Student: The target is a DUF7793 domain-containing protein from Allomuricauda, with this sequence: MKKHVENDMASMWLENEILFFSWKKEVDLDLSIAQRIVGDRLQLQQGKDYPVLCNLNGLRSVEKDAWCYLVGEGSELIKAIALVYSTPLEYALSQYFKKRMSSIPTQVFGEQSEAKEFLLHSN

The starting design is a 94-residue minibinder: NKGLEEMEKIVEEAKESAEEIMDEPPESSGLEERLDELEDKQDKYFFELLGILKNSDFTDEEQEKGAEFLVEAMDYFDDAIDEVEEKMEEAANN

This is the structural model for those sequences.
């Protein structure tokens, strides 16, 4: 069963018990955007936790208060996180997030198939 | 490129900062303070380098090189943090 939420910046959906996230355009992620994204994610989840596959393509920067939010309150109802990078910048951003996320299994991948395998073992 | 030269200089500063904090001298009680300082400095350099990447008029090649500088700077601090954590673990086994 698939459910989908989309706005002008991002798309997220449920597929095979995994929550997928992708950017639709290049984004400089600030606190306001982060809060909006997390609100949409929680509404999609309807109180159930999920592993999350986050495709970082399009992410250009993240502000410090957005980082703090995402690793704290913004991680509610996440079982595990797989971050998929395509560029060296996305790799650097993903490693910073992984380092700050101590409470949830988090791993970084250069390919979506490997990210899915990681999440299946965490589900 | 002047943005990349600036980043390279900051990476050298980051390396020196990480080594200086890691290497001096106190007992096991100073290890927690050194760890906190390393983490604070790592954050400082992360956002400084990221700001240059965001605000610079880089080609794709320059962007990739700049991101590699960012990773390099973070690695210096990760290595120093690992070493201090090892010392803390050894001290805890007394």

How does it sit on the target?

Tutor: The complexes are computer models, so every structure and binding outcome here is a prediction rather than a measurement. On the binder's helix 2, F46 and F47 lie against target W67 and Y96, L50 meets target L93, and Q42 and D43 reach target K99 and R100, respectively. On helix 3, E64, A67, L70 and V71 cover the target's hydrophobic P88, L89, Y91 and A92, while D78 forms a salt bridge with target K99.

Student: What does F46S/V71S do to the binder?

Tutor: This mutant is computed to be strongly unfavorable. Serine at 46 keeps target Y96 but loses W67, serine at 71 gives up target Y91 and A92, and the binder shifts. Small polar side chains probably cover this hydrophobic surface poorly, though the two edits' effects cannot be separated.

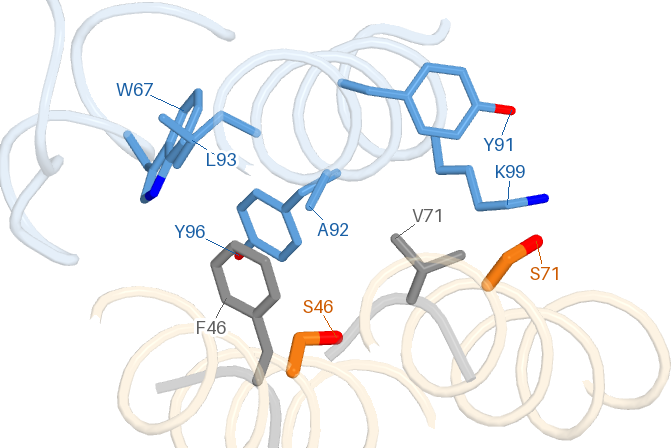
F46S/V71S by target W67, Y91, A92 and Y96, with old side chains gray, new ones orange and target residues blue. In every panel, a dashed line is a polar contact in that particular model; some don't hold up in repeat predictions, and the text doesn't count them.

Student: What about R34Y, in helix 2?

Tutor: It is predicted to be helpful. Neither side chain makes lasting contact with the target, so the effect appears indirect. Binder E39 settles against target R100 and binder D43 gains a salt bridge to target K64, although binder F46 leaves target W67. This mutant becomes the parent sequence, the one that receives new edits and serves for comparison.

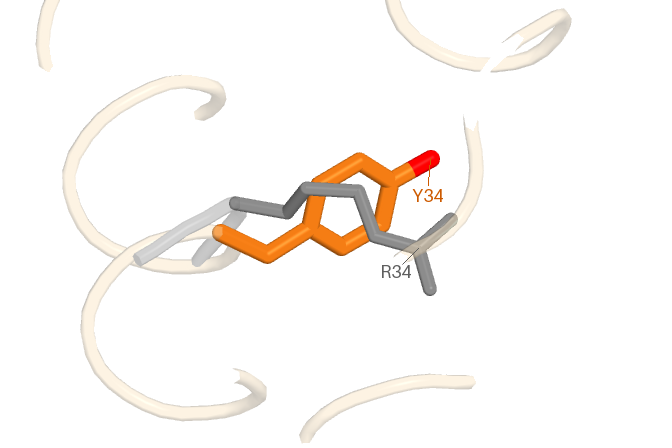
R34Y, with the old binder laid onto the new pose and no target residue close enough to draw.

Student: And F46L/D82Y?

Tutor: The pair is computed to be unfavorable, so the parent sequence stays. Leucine at 46 still touches target Y96, but tyrosine at 82, in helix 3, loses the aspartate's salt bridge to target K99. Binder D43 also parts from target K64. Lost charge pairing, the smaller side chain at 46, or both could be responsible.

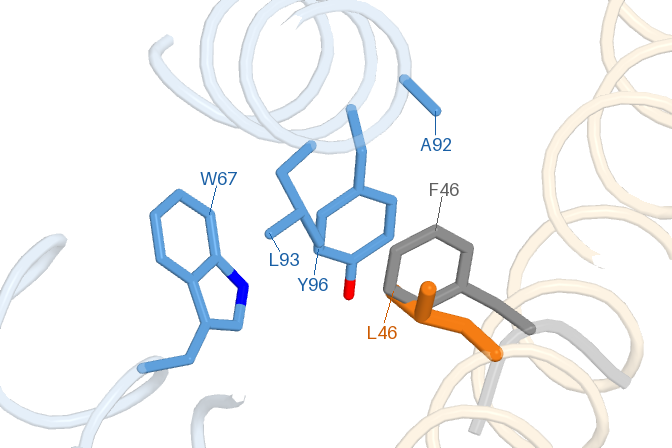
F46L beside target W67, A92, L93 and Y96.

Student: How does E39D/Q63L fare?

Tutor: It is predicted to be harmful. In helix 2, E39 rests against target R100 and shares a backbone hydrogen bond with it, whereas the shorter aspartate only grazes K99 and R100. In helix 3, leucine at 63 loses the glutamine's faint contact with target L89. Either loss may matter.

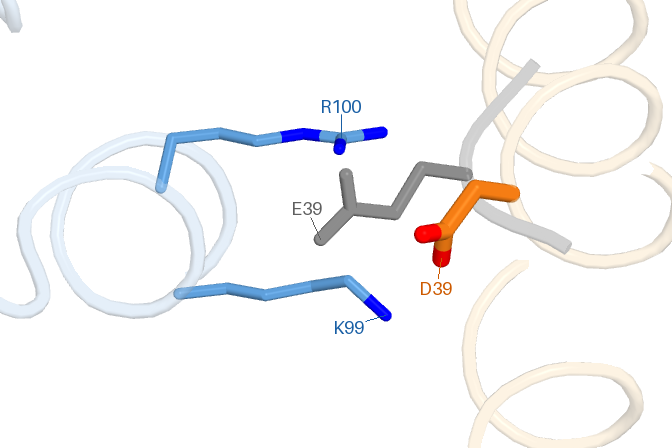
E39D near target K99 and R100.

Student: What happens with D79K?

Tutor: That charge reversal is computed to be unfavorable. This helix 3 position has no stable target contact before or after, so direct contacts do not explain it. Elsewhere, binder D43 loses target K64 and binder I81 loses target K99. Added positive charge may suit this basic region of the target poorly.

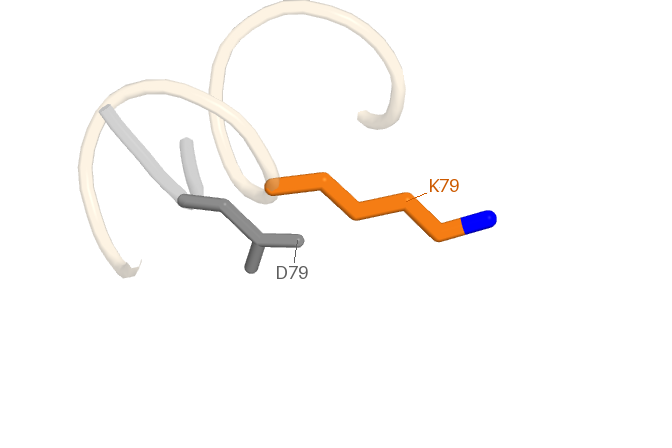
D79K, with no target residue near enough to show.

Student: What about L53V/A67M?

Tutor: Together they are predicted to be very harmful. Position 53, in helix 2, only brushes target L89 either way. Methionine at 67 meets target P88 and L89 as alanine does, but binder E64 comes off target P88 and binder F47 off target Y96. The longer side chain may disturb a close fit, though it is not tested alone.

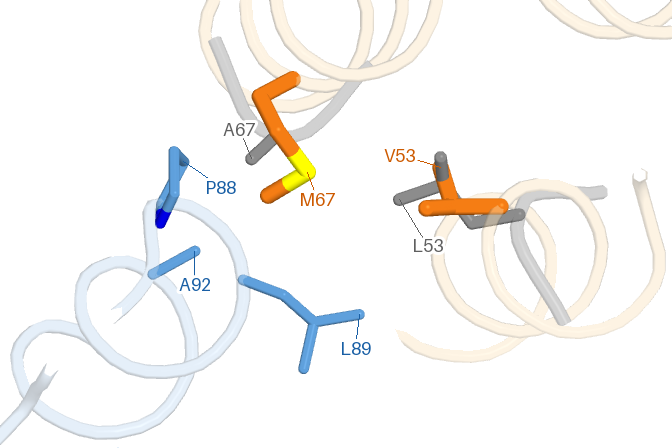
L53V/A67M beside target P88, L89 and A92.

Student: And E39D on its own?

Tutor: It is computed to be unfavorable. The backbone hydrogen bond and close contact with target R100 disappear, and binder Q42 moves its hydrogen bond from target R100 to K99. Since the charge is unchanged, the glutamate's extra reach seems to be what matters.

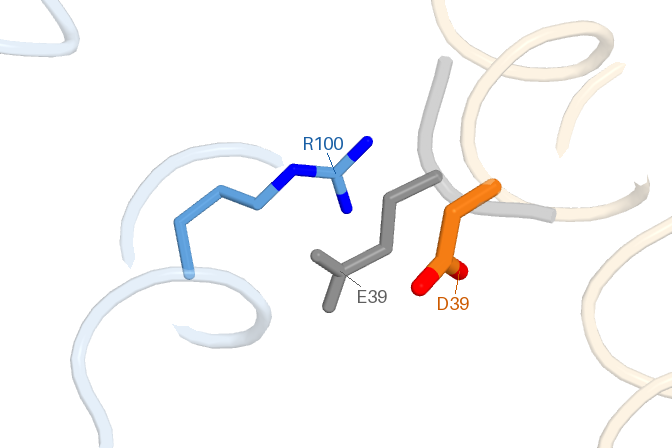
E39D next to target R100.

Student: What does F47Y do?

Tutor: The added hydroxyl is predicted to be harmful. Phenylalanine nestles among target K64, W67 and Y96, while tyrosine keeps only K64. A hydroxyl is costly to bury without a partner, which may be why the ring leaves its aromatic neighbors.

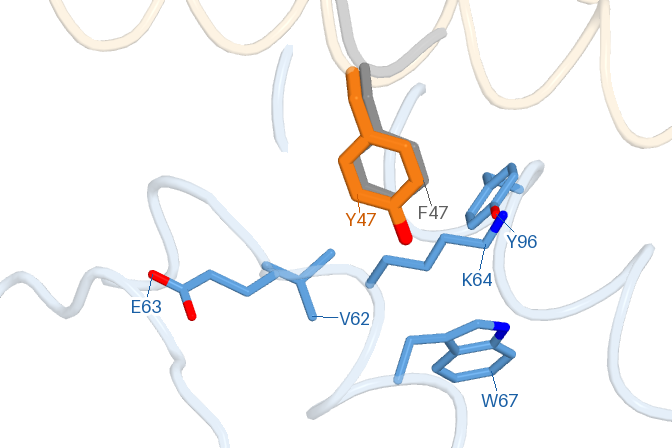
F47Y among target K64, W67 and Y96.

Student: How about Q63I/E64A?

Tutor: This mutant is computed to be favorable. Isoleucine at 63 lies against target L89, which the glutamine hardly reaches, and alanine at 64 keeps contact with target P88 without placing a charge there. Both plausibly suit this nonpolar patch. Binder F47 and L50 also gain target V62. Both edits join R34Y in the parent sequence.

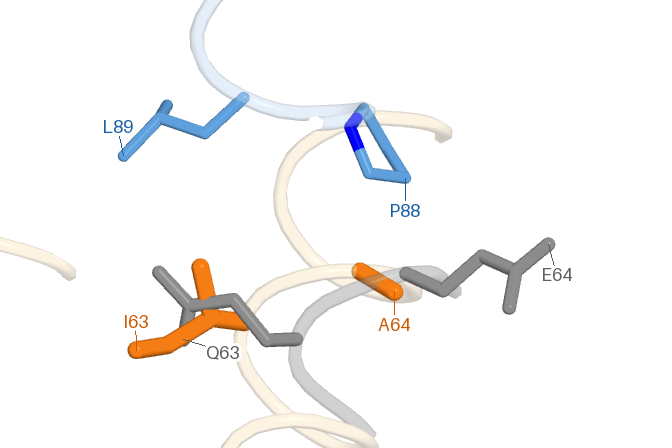
Q63I/E64A beside target P88 and L89.

Student: What about A67Y?

Tutor: It is predicted to be very harmful. Alanine fits against target P88 and L89. Tyrosine hydrogen-bonds to their backbone and reaches target A92, but the binder moves, and its E39 and Q42 lose their hydrogen bonds to target R100. The site apparently lacks room for a ring, so local gains come at a cost across the interface.

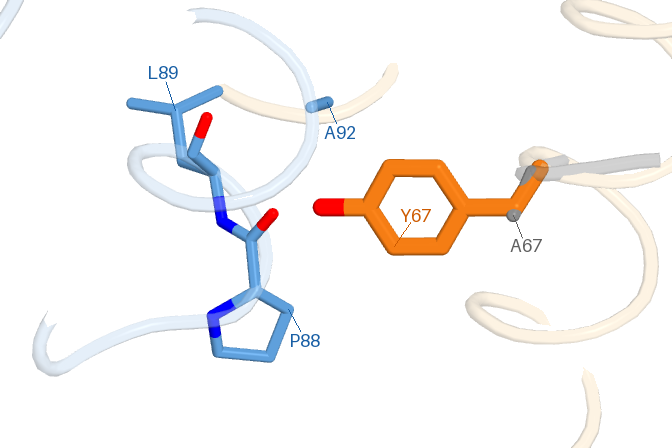
A67Y by target P88, L89 and A92, with the old binder laid onto the new pose.

Student: And E39D/F46L?

Tutor: The combination is computed to be strongly unfavorable. Aspartate at 39 again falls short of a firm contact with target R100, and leucine at 46 keeps target Y96 but loses L93. Binder F47 and L50 also leave target V62. Thinner hydrophobic packing may add to the penalty that E39D carries alone.

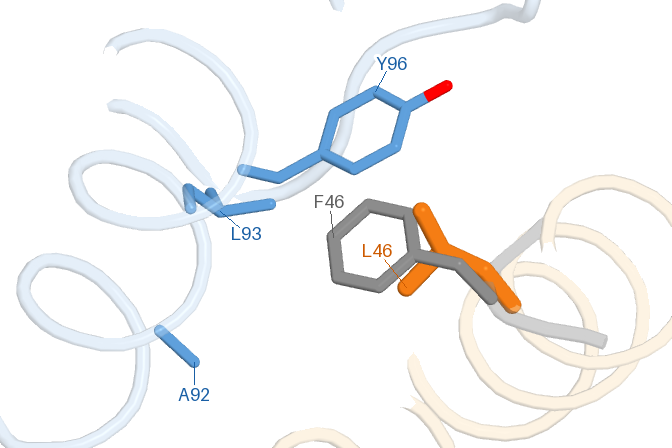
F46L near target A92, L93 and Y96.

Student: What is the prediction for E39K/A67V?

Tutor: It is predicted to be harmful. Lysine preserves the glutamate's contacts with target R100, and valine preserves the alanine's with target P88 and L89, yet binder F47 loses target Y96 and binder K54 its salt bridge to target E63. A positive charge beside arginine, or extra bulk at 67, could be the cause.

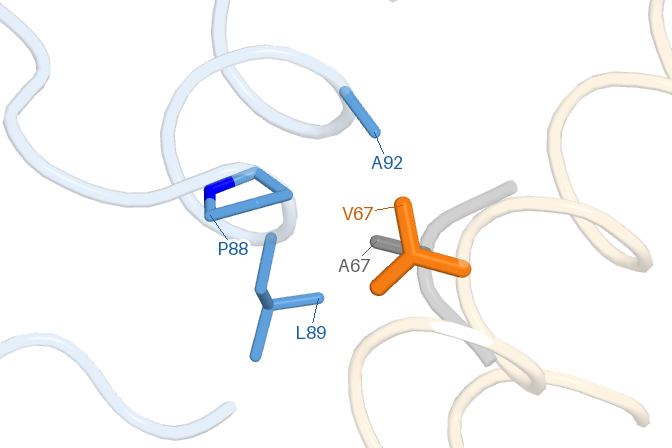
A67V beside target P88, L89 and A92.

Student: What does Q42F/L70M do?

Tutor: The pair is predicted to be helpful. Position 42 trades a hydrogen bond to target R100 for a ring lying against Y96, K99 and R100. Lysine and arginine have long hydrocarbon stems, which can make a good bed for an aromatic group. Methionine at 70 keeps target A92 and adds L89, while binder M74 gains target A92 and Q95. Broader packing probably explains the gain, though neither edit can be credited alone. Both enter the parent sequence.

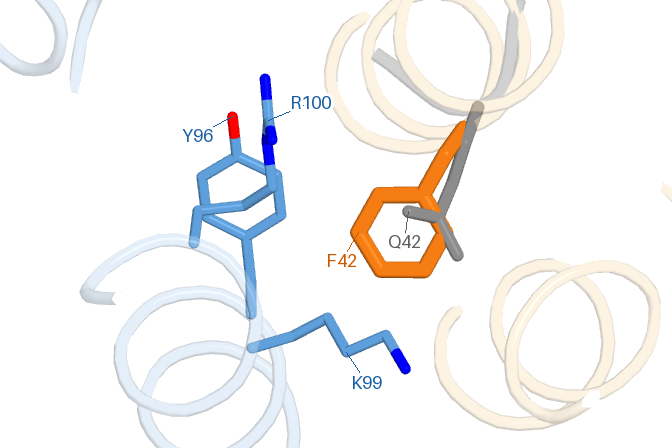
Q42F with target Y96, K99 and R100.

Student: How about D78S/E83K, in helix 3?

Tutor: It is predicted to be harmless but no improvement, so it is not kept. Serine at 78 replaces the salt bridge to target K99 with a hydrogen bond and retains the backbone hydrogen bond, which seems to suffice. Position 83 stays clear of the target with either charge.

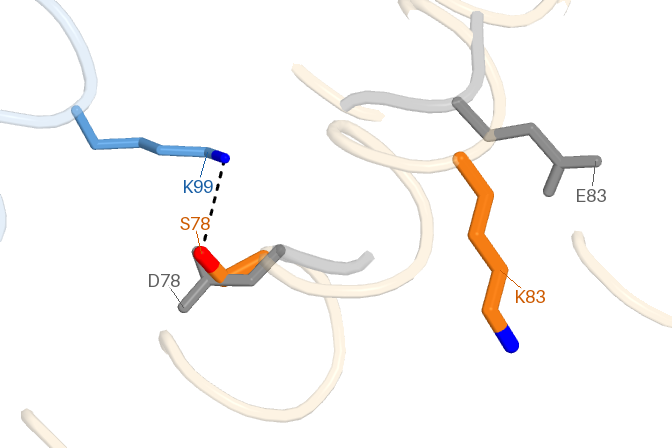
D78S/E83K shown with target K99.

Student: And D82N?

Tutor: This edit is computed to be about neutral, and the parent sequence stands. Asparagine hydrogen-bonds to target K99 where aspartate forms a salt bridge. A polar partner appears to be enough here, even without the charge.

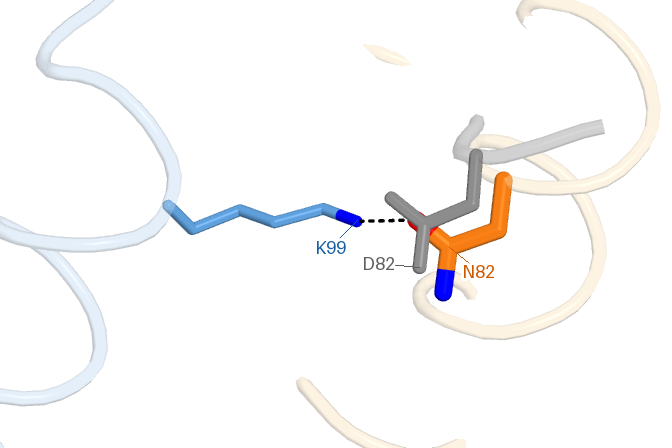
D82N next to target K99.

Student: What happens with L50Q/K54R, in helix 2?

Tutor: They are predicted to be harmless, with no gain to carry forward. Glutamine at 50 keeps target S61 and exchanges contact with L93 for a hydrogen bond to the backbone of V62. Arginine at 54 leaves target D28 and S61 for a salt bridge with E63. The new polar contacts may roughly repay the lost packing.

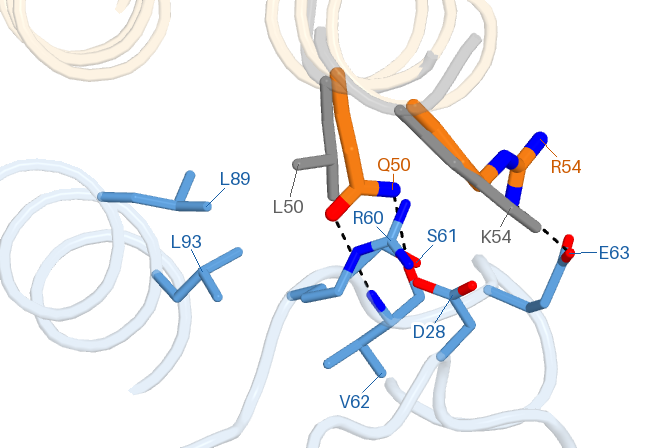
L50Q/K54R among target D28, S61, V62, E63 and L93.

Student: What about F46W/D82E?

Tutor: That mutant is computed to be unfavorable. Tryptophan keeps target L93 and Y96 and adds A92, but binder F42 loses target R100 and binder M70 loses target L89. Glutamate at 82 also drops the salt bridge to target K99. The larger ring may crowd its neighbors, or the longer acid may be poorly placed.

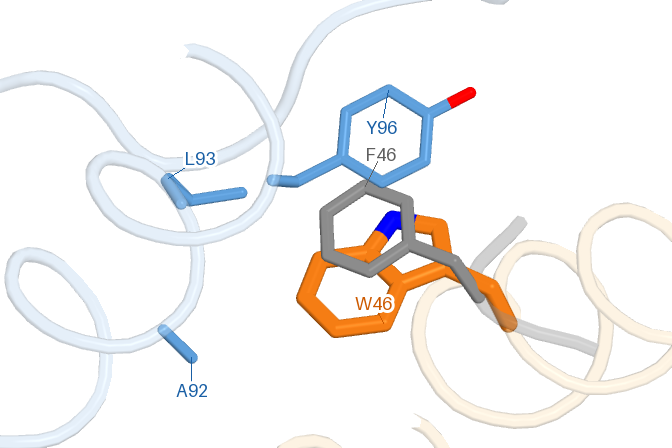
F46W beside target A92, L93 and Y96.

Student: How does D75G/D78S fare?

Tutor: It is computed to be roughly neutral and is not adopted. Position 75, in helix 3, holds no lasting contact as either residue. Serine at 78 again hydrogen-bonds to target K99, supporting the idea that this salt bridge is replaceable.

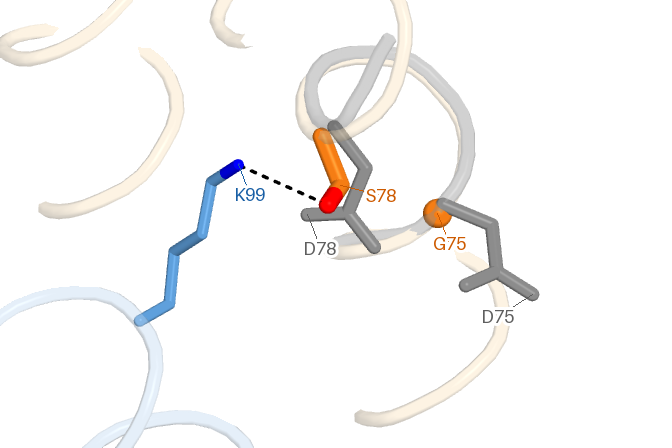
D75G/D78S shown with target K99.

Student: And P26A?

Tutor: It is predicted to be harmful. Neither residue at this loop position engages the target, so contacts give no explanation. Proline's rigidity may help hold the binder's own shape.

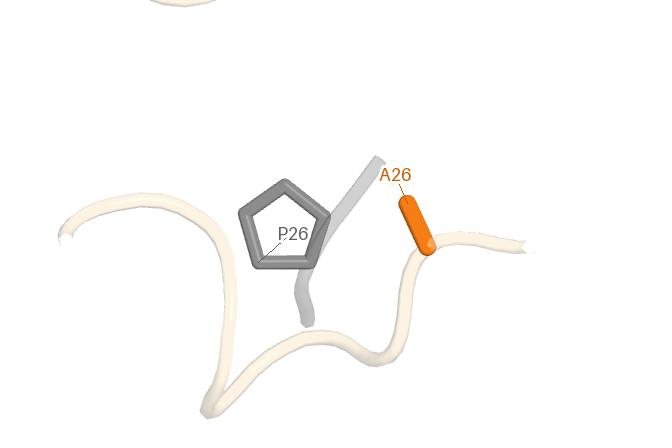
P26A, with no target residue close enough to draw.

Student: Which design comes out best overall?

Tutor: The one carrying R34Y/Q42F/Q63I/E64A/L70M. It is computed to be far more favorable than the start, and its interface is predicted with confidence. Its sequence is: NKGLEEMEKIVEEAKESAEEIMDEPPESSGLEEYLDELEDKFDKYFFELLGILKNSDFTDEEIAKGAEFMVEAMDYFDDAIDEVEEKMEEAANN

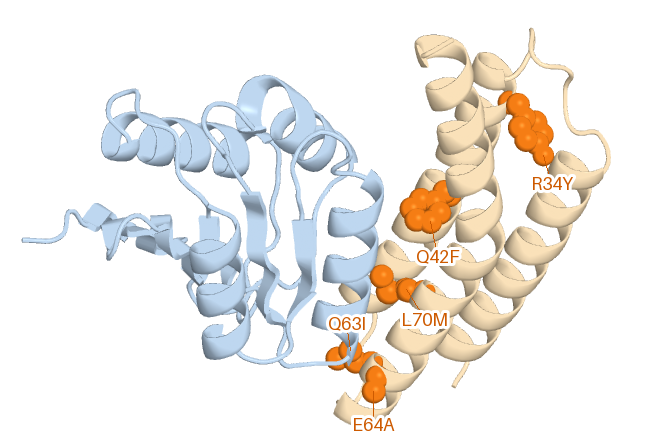
The whole final complex, with the target pale blue, the binder pale orange and side chains that differ from the start as orange spheres.

Student: So what does this target want from a binder?

Tutor: The predictions favor broad hydrophobic coverage with carefully sized side chains. On helix 2, that means phenylalanines at 42, 46 and 47 around target Y96. On helix 3, it means nonpolar I63, A64, A67, M70, V71 and M74 along the target stretch from P88 to Y96, with 67 kept small. Several of these preferences rest on paired edits or on contacts alone.

At the edges, they favor a glutamate at binder 39, long enough to reach target R100, and hydrogen-bonding partners for target K99 at binder 78 and 82, either of which can be uncharged. Binder 50 and 54 tolerate a joint switch to polar contacts. Away from the interface, tyrosine at 34 and proline at 26 are preferred, for unclear reasons.

The predictions argue against bulk at binder 67, a hydroxyl on the ring at 47, a shorter acid at 39 and lysine at 79. Replacing F46 also looks risky, since every mutant that does so is computed to be unfavorable, though each carries a second edit.